The binder covers a methionine-rich surface of its target, a lipocalin/cytosolic fatty-acid binding domain-containing protein from Neoptera. The site runs from a helical patch across neighbouring loops and onto the strands, and the binder is a 74-residue minibinder with three helices. All structures and outcomes here are computed predictions, plausible but never checked by measurement.

Target sequence: MASLVGNYQHERNENLDEYFKAVGVPYIPRKMMGMTSPRLEIQKNDEEDKWTIRTITMMRTSELVFKIGEEFEETMASGVVLKNVASLEEDGSLVIHSTAQDDTKVTRKYELKEDQIILTMTHEQSGQVAKRYFKKIP

Starting binder, which is the first baseline: GPPSPEARRALRLYLELAEEHGGDEENREFVDAVRERSRRFAREAGATTPEELRDAHAAAVAEVLADYELYYDS

In silico complex, binder last:
């Protein structure tokens, strides 16, 4: 069975601007993020049952490290805290449900289709959905 | 260390957008955060030359923008 583990290069987006507007991202940062082309690295440590999602942007590298079903926090530079829980779907897709301090709820779904990851981002309150497409690289 | 080539390109884009839209109310918080963070990074680095101040500015843009990047690929 194909695995999400690997390295991927961003190729394109769908509806990203409207998603960011719905989440509350102002014009300048919204335009800057829309022009990024991140690299995505997904790793899994089977012995510890622990996942790592590393995102490399033109600005920096960030890392999420977590176990399925266990809440983990992200603390943003602003001091805002996201509370996250990851789950695996039967088809192998990885889903992260996130809640911010102001009760903003977003879902990130990583779905493998052939040699491509489709990242689907949903702002639960507005229903806005964006996608980023990543192609597998060596 | 010095910012990446990507961070320098991001600073150029930021400066262009801020010149045209930095006065718009919706961007005020972001622009102010970049300005404040840039001053702090410059102080911490002991920056005195135009190049060193530019590097502090680029680092500030990257750090403030990072909060927004979490929503789509982290």
């Amino acid at each position: 069975m194909a695995s999400l583990v690997g390295n991927y290069q961003h190729e394109r987006n769908e509806n990203l601007d409207e998603y960011f507007k719905a989440v509350g991202v102002p014009y300048i940062p919204r335009k800057m993020m829309g022009m990024t082309s991140p690299r995505l690295e997904i790793q899994k440590n089977d012995e510890e049952d622990k996942w790592t999602i590393r995102t490399i942007t033109m600005m920096r590298t960030s890392e999420l490290v977590f176990k399925i079903g266990e809440e983990f926090e992200e603390t943003m530079a602003s001091g805002v805290v996201l509370k996250n829980v990851a789950s695996l779907e039967e088809d192998g897709s990885l889903v992260i449900h996130s809640t911010a301090q102001d009760d903003t709820k977003v879902t990130r779904k990583y779905e493998l289709k052939e040699d491509q990851i489709i990242l689907t981002m949903t702002h639960e309150q507005s229903g806005q959905v964006a996608k980023r497409y990543f192609k597998k690289i060596p | 260390g010095p910012p990446s080539p990507e961070a320098r390109r991001a600073l150029r884009l930021y400066l262009e957008l801020a010149e045209e839209h930095g006065g718009d109310e919706e961007n005020r918080e972001f622009v102010d955060a970049v300005r404040e963070r840039s001053r702090r990074f410059a102080r911490e680095a002991g920056a005195t030359t135009p190049e060193e101040l530019r590097d502090a500015h680029a680092a500030a843009v990257a750090e403030v923008l990072a909060d927004y990047e979490l929503y789509y690929d982290s």

## Candidate 1: L70Y

Here's what L70Y does to this binder: it leaves predicted affinity about the same. In helix 3, L70 hydrogen-bonds through its backbone to target R108. Tyrosine instead rests against target R60, S62, E74 and M76, but the extra contact brings no clear benefit, so leucine stays.

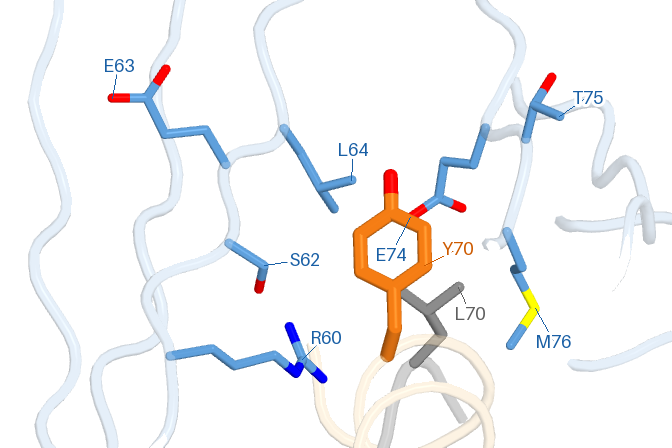
L70Y, with the old side chain in gray, the new one in orange, and target residues including R60, S62, E74 and M76 in blue. Dashes in these pictures mark polar contacts in a single prediction; a bond that most other predictions lack is treated as absent in the text.

## Candidate 2: N27M

Variant N27M behaves as a severely compromised binder in the model. N27, in helix 2, hydrogen-bonds to the backbone of target Y27 and I28. Methionine still touches that stretch but has no amide to make those bonds, which probably explains the large drop.

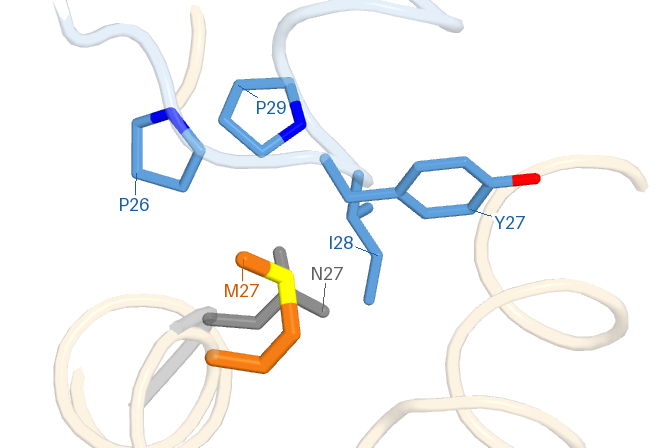
N27M beside target P26, Y27, I28 and P29.

## Candidate 3: S74N

With S74N, the binder is expected to hold the target much as before. The terminal serine makes a backbone hydrogen bond to target Y110. Asparagine moves that bond to target R108 and adds others to T55, S62 and E74, perhaps only replacing bonds those groups would make with water.

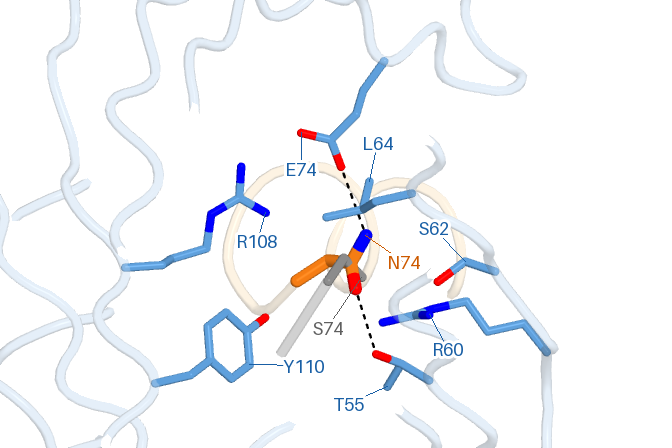
S74N among target T55, S62, E74, R108 and Y110.

## Candidate 4: Y68F

Consider Y68F. Relative to the baseline, computed affinity is essentially level. In helix 3, Y68 lies against target V25, P26, P29 and M33, while phenylalanine keeps only the prolines. The hydroxyl appears dispensable.

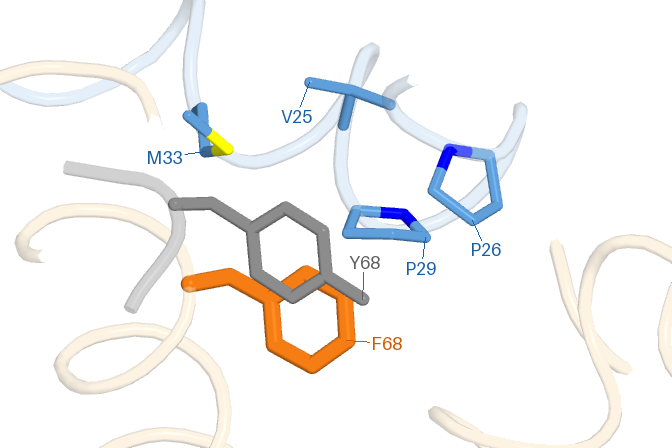
Y68F with target V25, P26, P29 and M33.

## Candidate 5: L17R

The L17R swap leaves modelled affinity roughly where it is. Both leucine and arginine touch target I28 from helix 1, so the aliphatic part of arginine plausibly stands in for leucine.

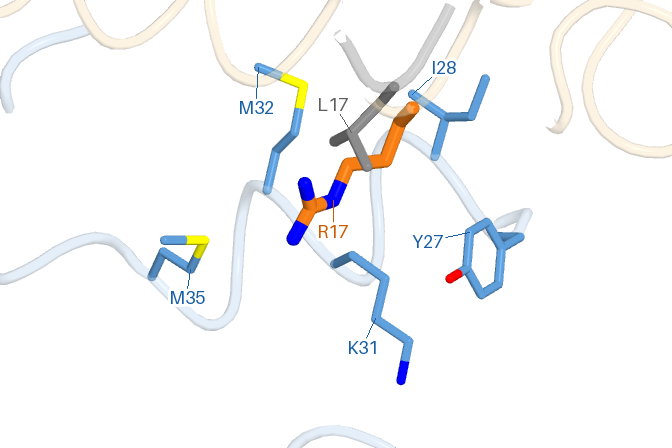
L17R near target I28, K31 and M32.

## Candidate 6: E26Y

Variant E26Y comes out as a far weaker predicted binder. From helix 2, E26 sits against target P26 and Y27, hydrogen-bonds to the Y27 backbone and forms a salt bridge with target R30. Tyrosine merely grazes P26. As with binder N27, a polar fit to this stretch seems hard to replace with nonpolar bulk.

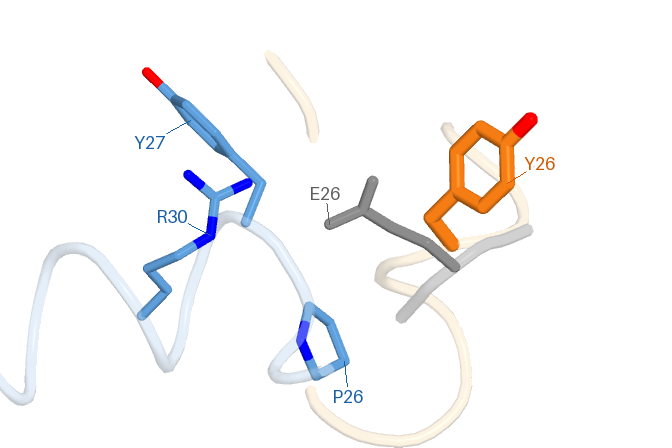
E26Y beside target P26, Y27 and R30.

## Candidate 7: F30W

With F30W, the binder is predicted to bind less avidly. F30 in helix 2 covers target I28 and P29, and tryptophan reaches M32 as well. Elsewhere, binder D67 loses its hydrogen bond to the target S78 side chain. The larger ring may shift how the binder sits, though the contacts don't establish that.

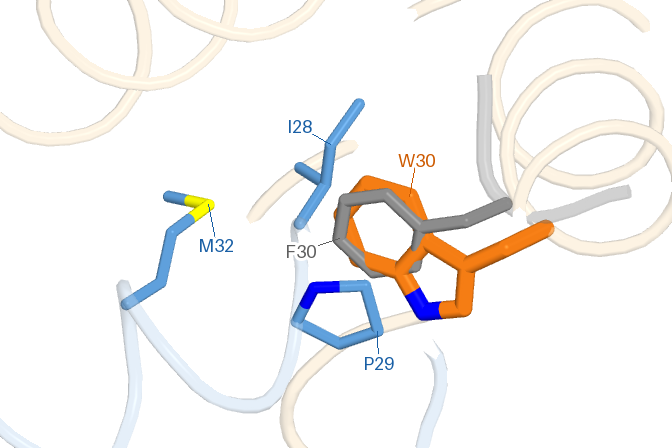
F30W against target I28, P29 and M32.

## Candidate 8: A66D

Take A66D. Against the baseline, predicted affinity rises. In helix 3, A66 touches only target R60. Aspartate settles along the target loop from T57 to R60, hydrogen-bonding to T57 and to the backbone of M58, M59 and R60.

A short carboxylate is well suited to gathering a loop's backbone NH groups, and that is the likely source of the gain. Binder E6 also picks up a bond to the target S37 backbone, while binder R37 comes close to the like charge of target R60. A66D joins the baseline, and several nearby binder residues now have different partners.

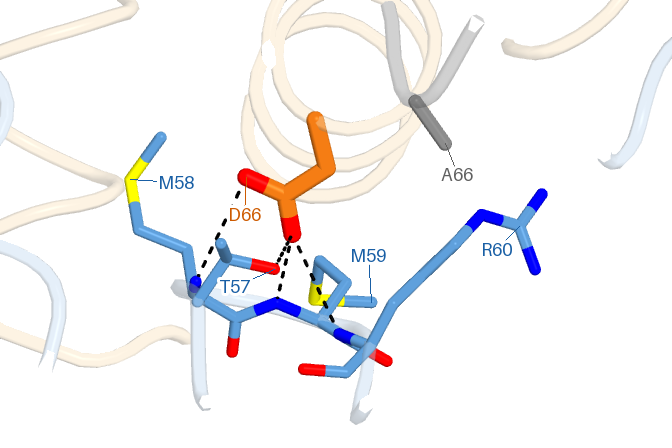
A66D with target T57, M58, M59 and R60.

## Candidate 9: S74E

What S74E does to predicted affinity is very little. Binder S74 now bonds through its backbone to target R108, and glutamate preserves that. It adds a hydrogen bond to target T55 but approaches the target's own E74, so attraction and repulsion may cancel.

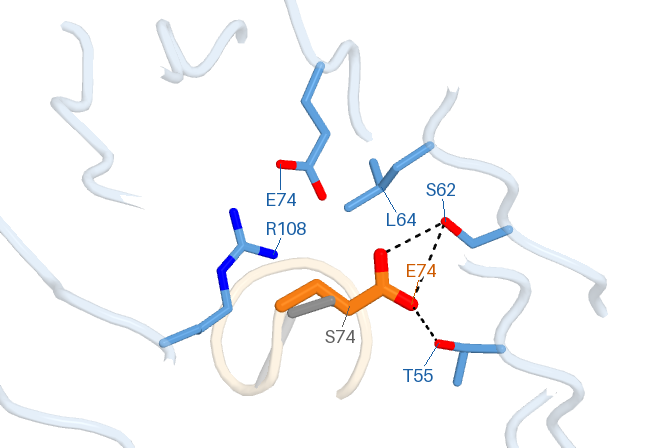
Binder swap S74E near target T55, E74 and R108.

## Candidate 10: Y71V

Variant Y71V is modelled as roughly equivalent to the baseline. In helix 3, Y71 leans on target M76 and V80, whereas valine reaches only M76. Apparently the ring and its V80 contact contribute little.

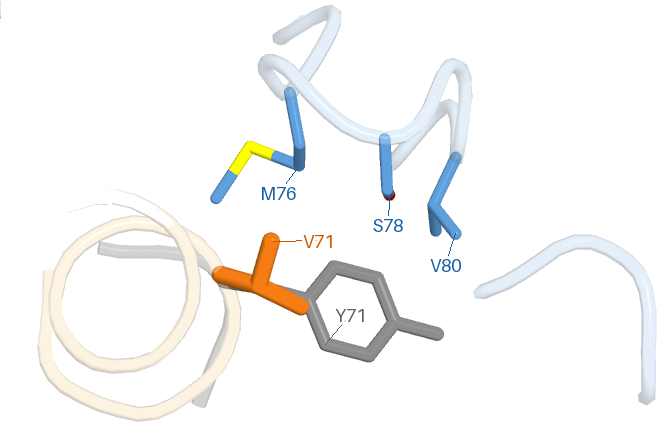
Y71V beside target M76, S78 and V80.

## Candidate 11: D67P

With D67P, the binder is expected to grip the target less tightly. In this baseline, D67 forms a salt bridge with target R60, which proline trades for contact with target A77 and S78. The lost charge could be responsible, and proline, lacking a backbone NH, may also strain helix 3 right beside binder D66.

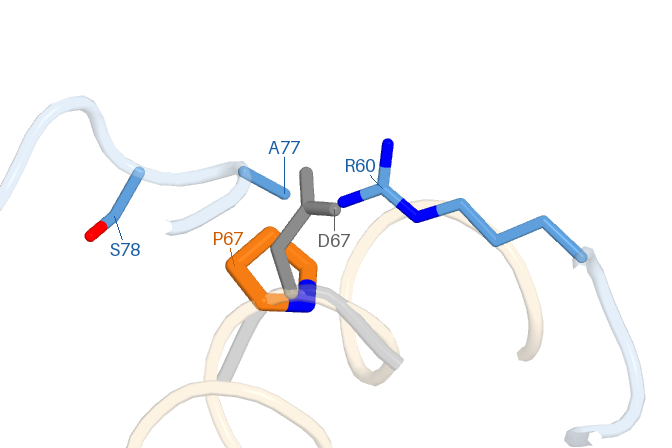
D67P with target R60, A77 and S78.

## Candidate 12: D67E

Consider D67E. Computed affinity is neither clearly raised nor lowered. Glutamate retains the salt bridge to target R60 and lies against R60 and A77. That fits either explanation for the proline result, since glutamate keeps the charge and is comfortable in a helix.

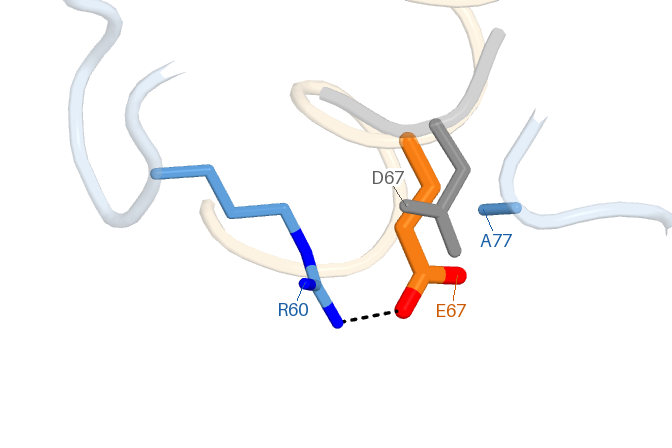
D67E near target R60 and A77.

## Candidate 13: Y71Q

Here's what Y71Q does: it raises predicted affinity. Glutamine keeps tyrosine's contact with target M76, gives up V80 and adds a hydrogen bond to target S78. Valine also sheds the ring but gains nothing, so the new bond is a likelier cause than smaller size. The baseline becomes A66D+Y71Q.

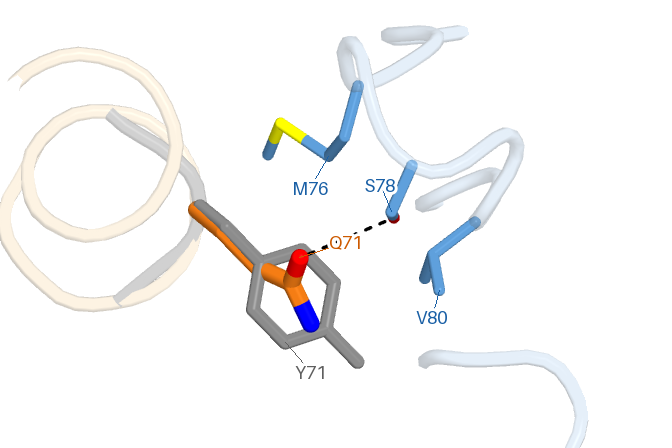
Y71Q with target M76, S78 and V80.

## Candidate 14: L70N

Variant L70N behaves much like the baseline in the model. Binder L70 now nestles among target T55, T57, R60 and S62. Asparagine touches target R60, M76 and A77, and hydrogen-bonds to S62 and the A77 backbone. This looks like an even trade of packing for polar contacts.

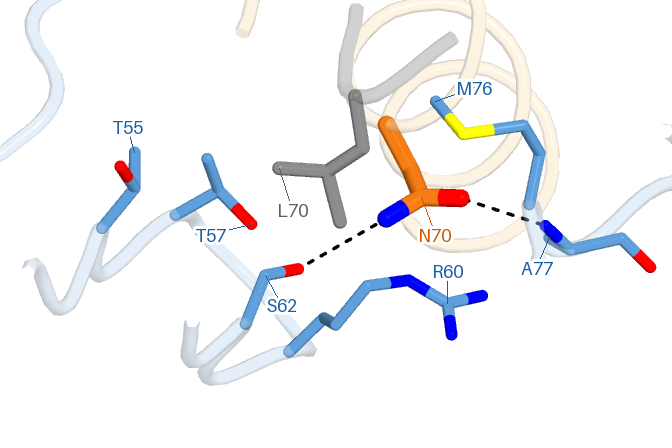
L70N among target T55, T57, R60, S62, M76 and A77.

## Candidate 15: D73G

With D73G, the binder is predicted to bind more avidly. In the binder's tail, D73 touches target F20 and forms a salt bridge with target R132. Glycine offers just a backbone hydrogen bond to R132, while binder A10 and Y68 gain contacts with target M35 and M33, respectively.

The contacts alone don't explain why giving up a salt bridge helps. Glycine may let the tail relax, or avoid the cost of burying a charge beside an aromatic ring. D73G is carried forward.

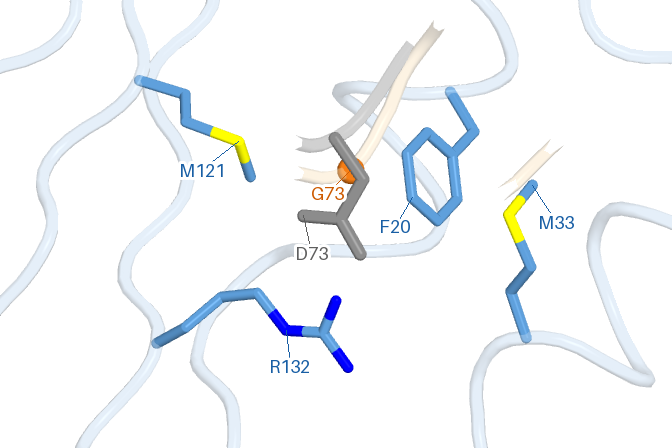
D73G near target F20, M33, M121 and R132.

## Candidate 16: Y68S

Take Y68S. Relative to the baseline, modelled affinity hardly moves. Serine loses tyrosine's contact with target P29 but keeps M33, which binder Y72 now touches too. Together with Y68F, this suggests that position 68 needs no particular ring.

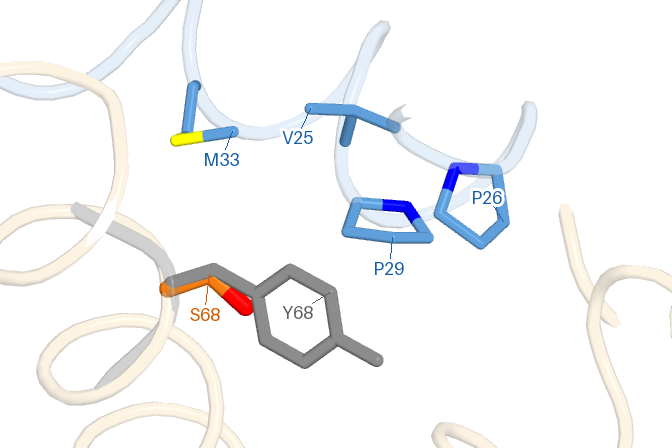
Y68S beside target V25, P26, P29 and M33.

## Candidate 17: S74A

The S74A swap keeps predicted affinity about unchanged. Alanine retains serine's backbone bond to target R108 and adds contact with target T55. As with asparagine and glutamate here, the side chain seems to matter little.

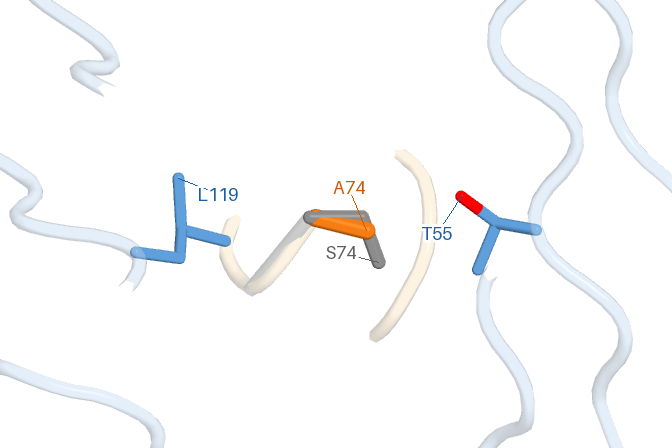
S74A with target T55 and L119.

## What this target wants

The best design is A66D+Y71Q+D73G, predicted with a confidently modelled interface to bind far better than the starting binder.

Its sequence: GPPSPEARRALRLYLELAEEHGGDEENREFVDAVRERSRRFAREAGATTPEELRDAHAAAVAEVLDDYELQYGS

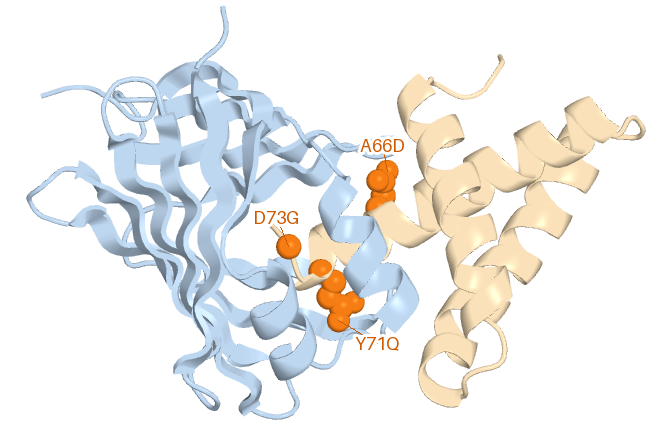
The whole final complex, with the target in pale blue, the binder in pale orange and the changes A66D+Y71Q+D73G as orange spheres.

The predictions favor polar side chains that meet the target's backbone. Binder E26 and N27 do this at target Y27 and I28, and binder D66 does it along the target loop from M58 to R60. Nonpolar binder residues, including L13, Y14, F30 and L65, cover the patch around target I28 and M32, while binder Y72 lies on target F20, V23 and V25. Of those five, only F30 is varied, and phenylalanine is preferred to tryptophan.

Toward the binder's C terminus, the predictions favor an acidic residue at 67, glutamine at 71 to reach target S78, and glycine at 73. Binder positions 17, 68, 70 and 74 tolerate every swap tried, and added contacts there bring no clear reward. The changes the predictions argue against are tyrosine at 26, methionine at 27, a larger ring at 30 and proline at 67.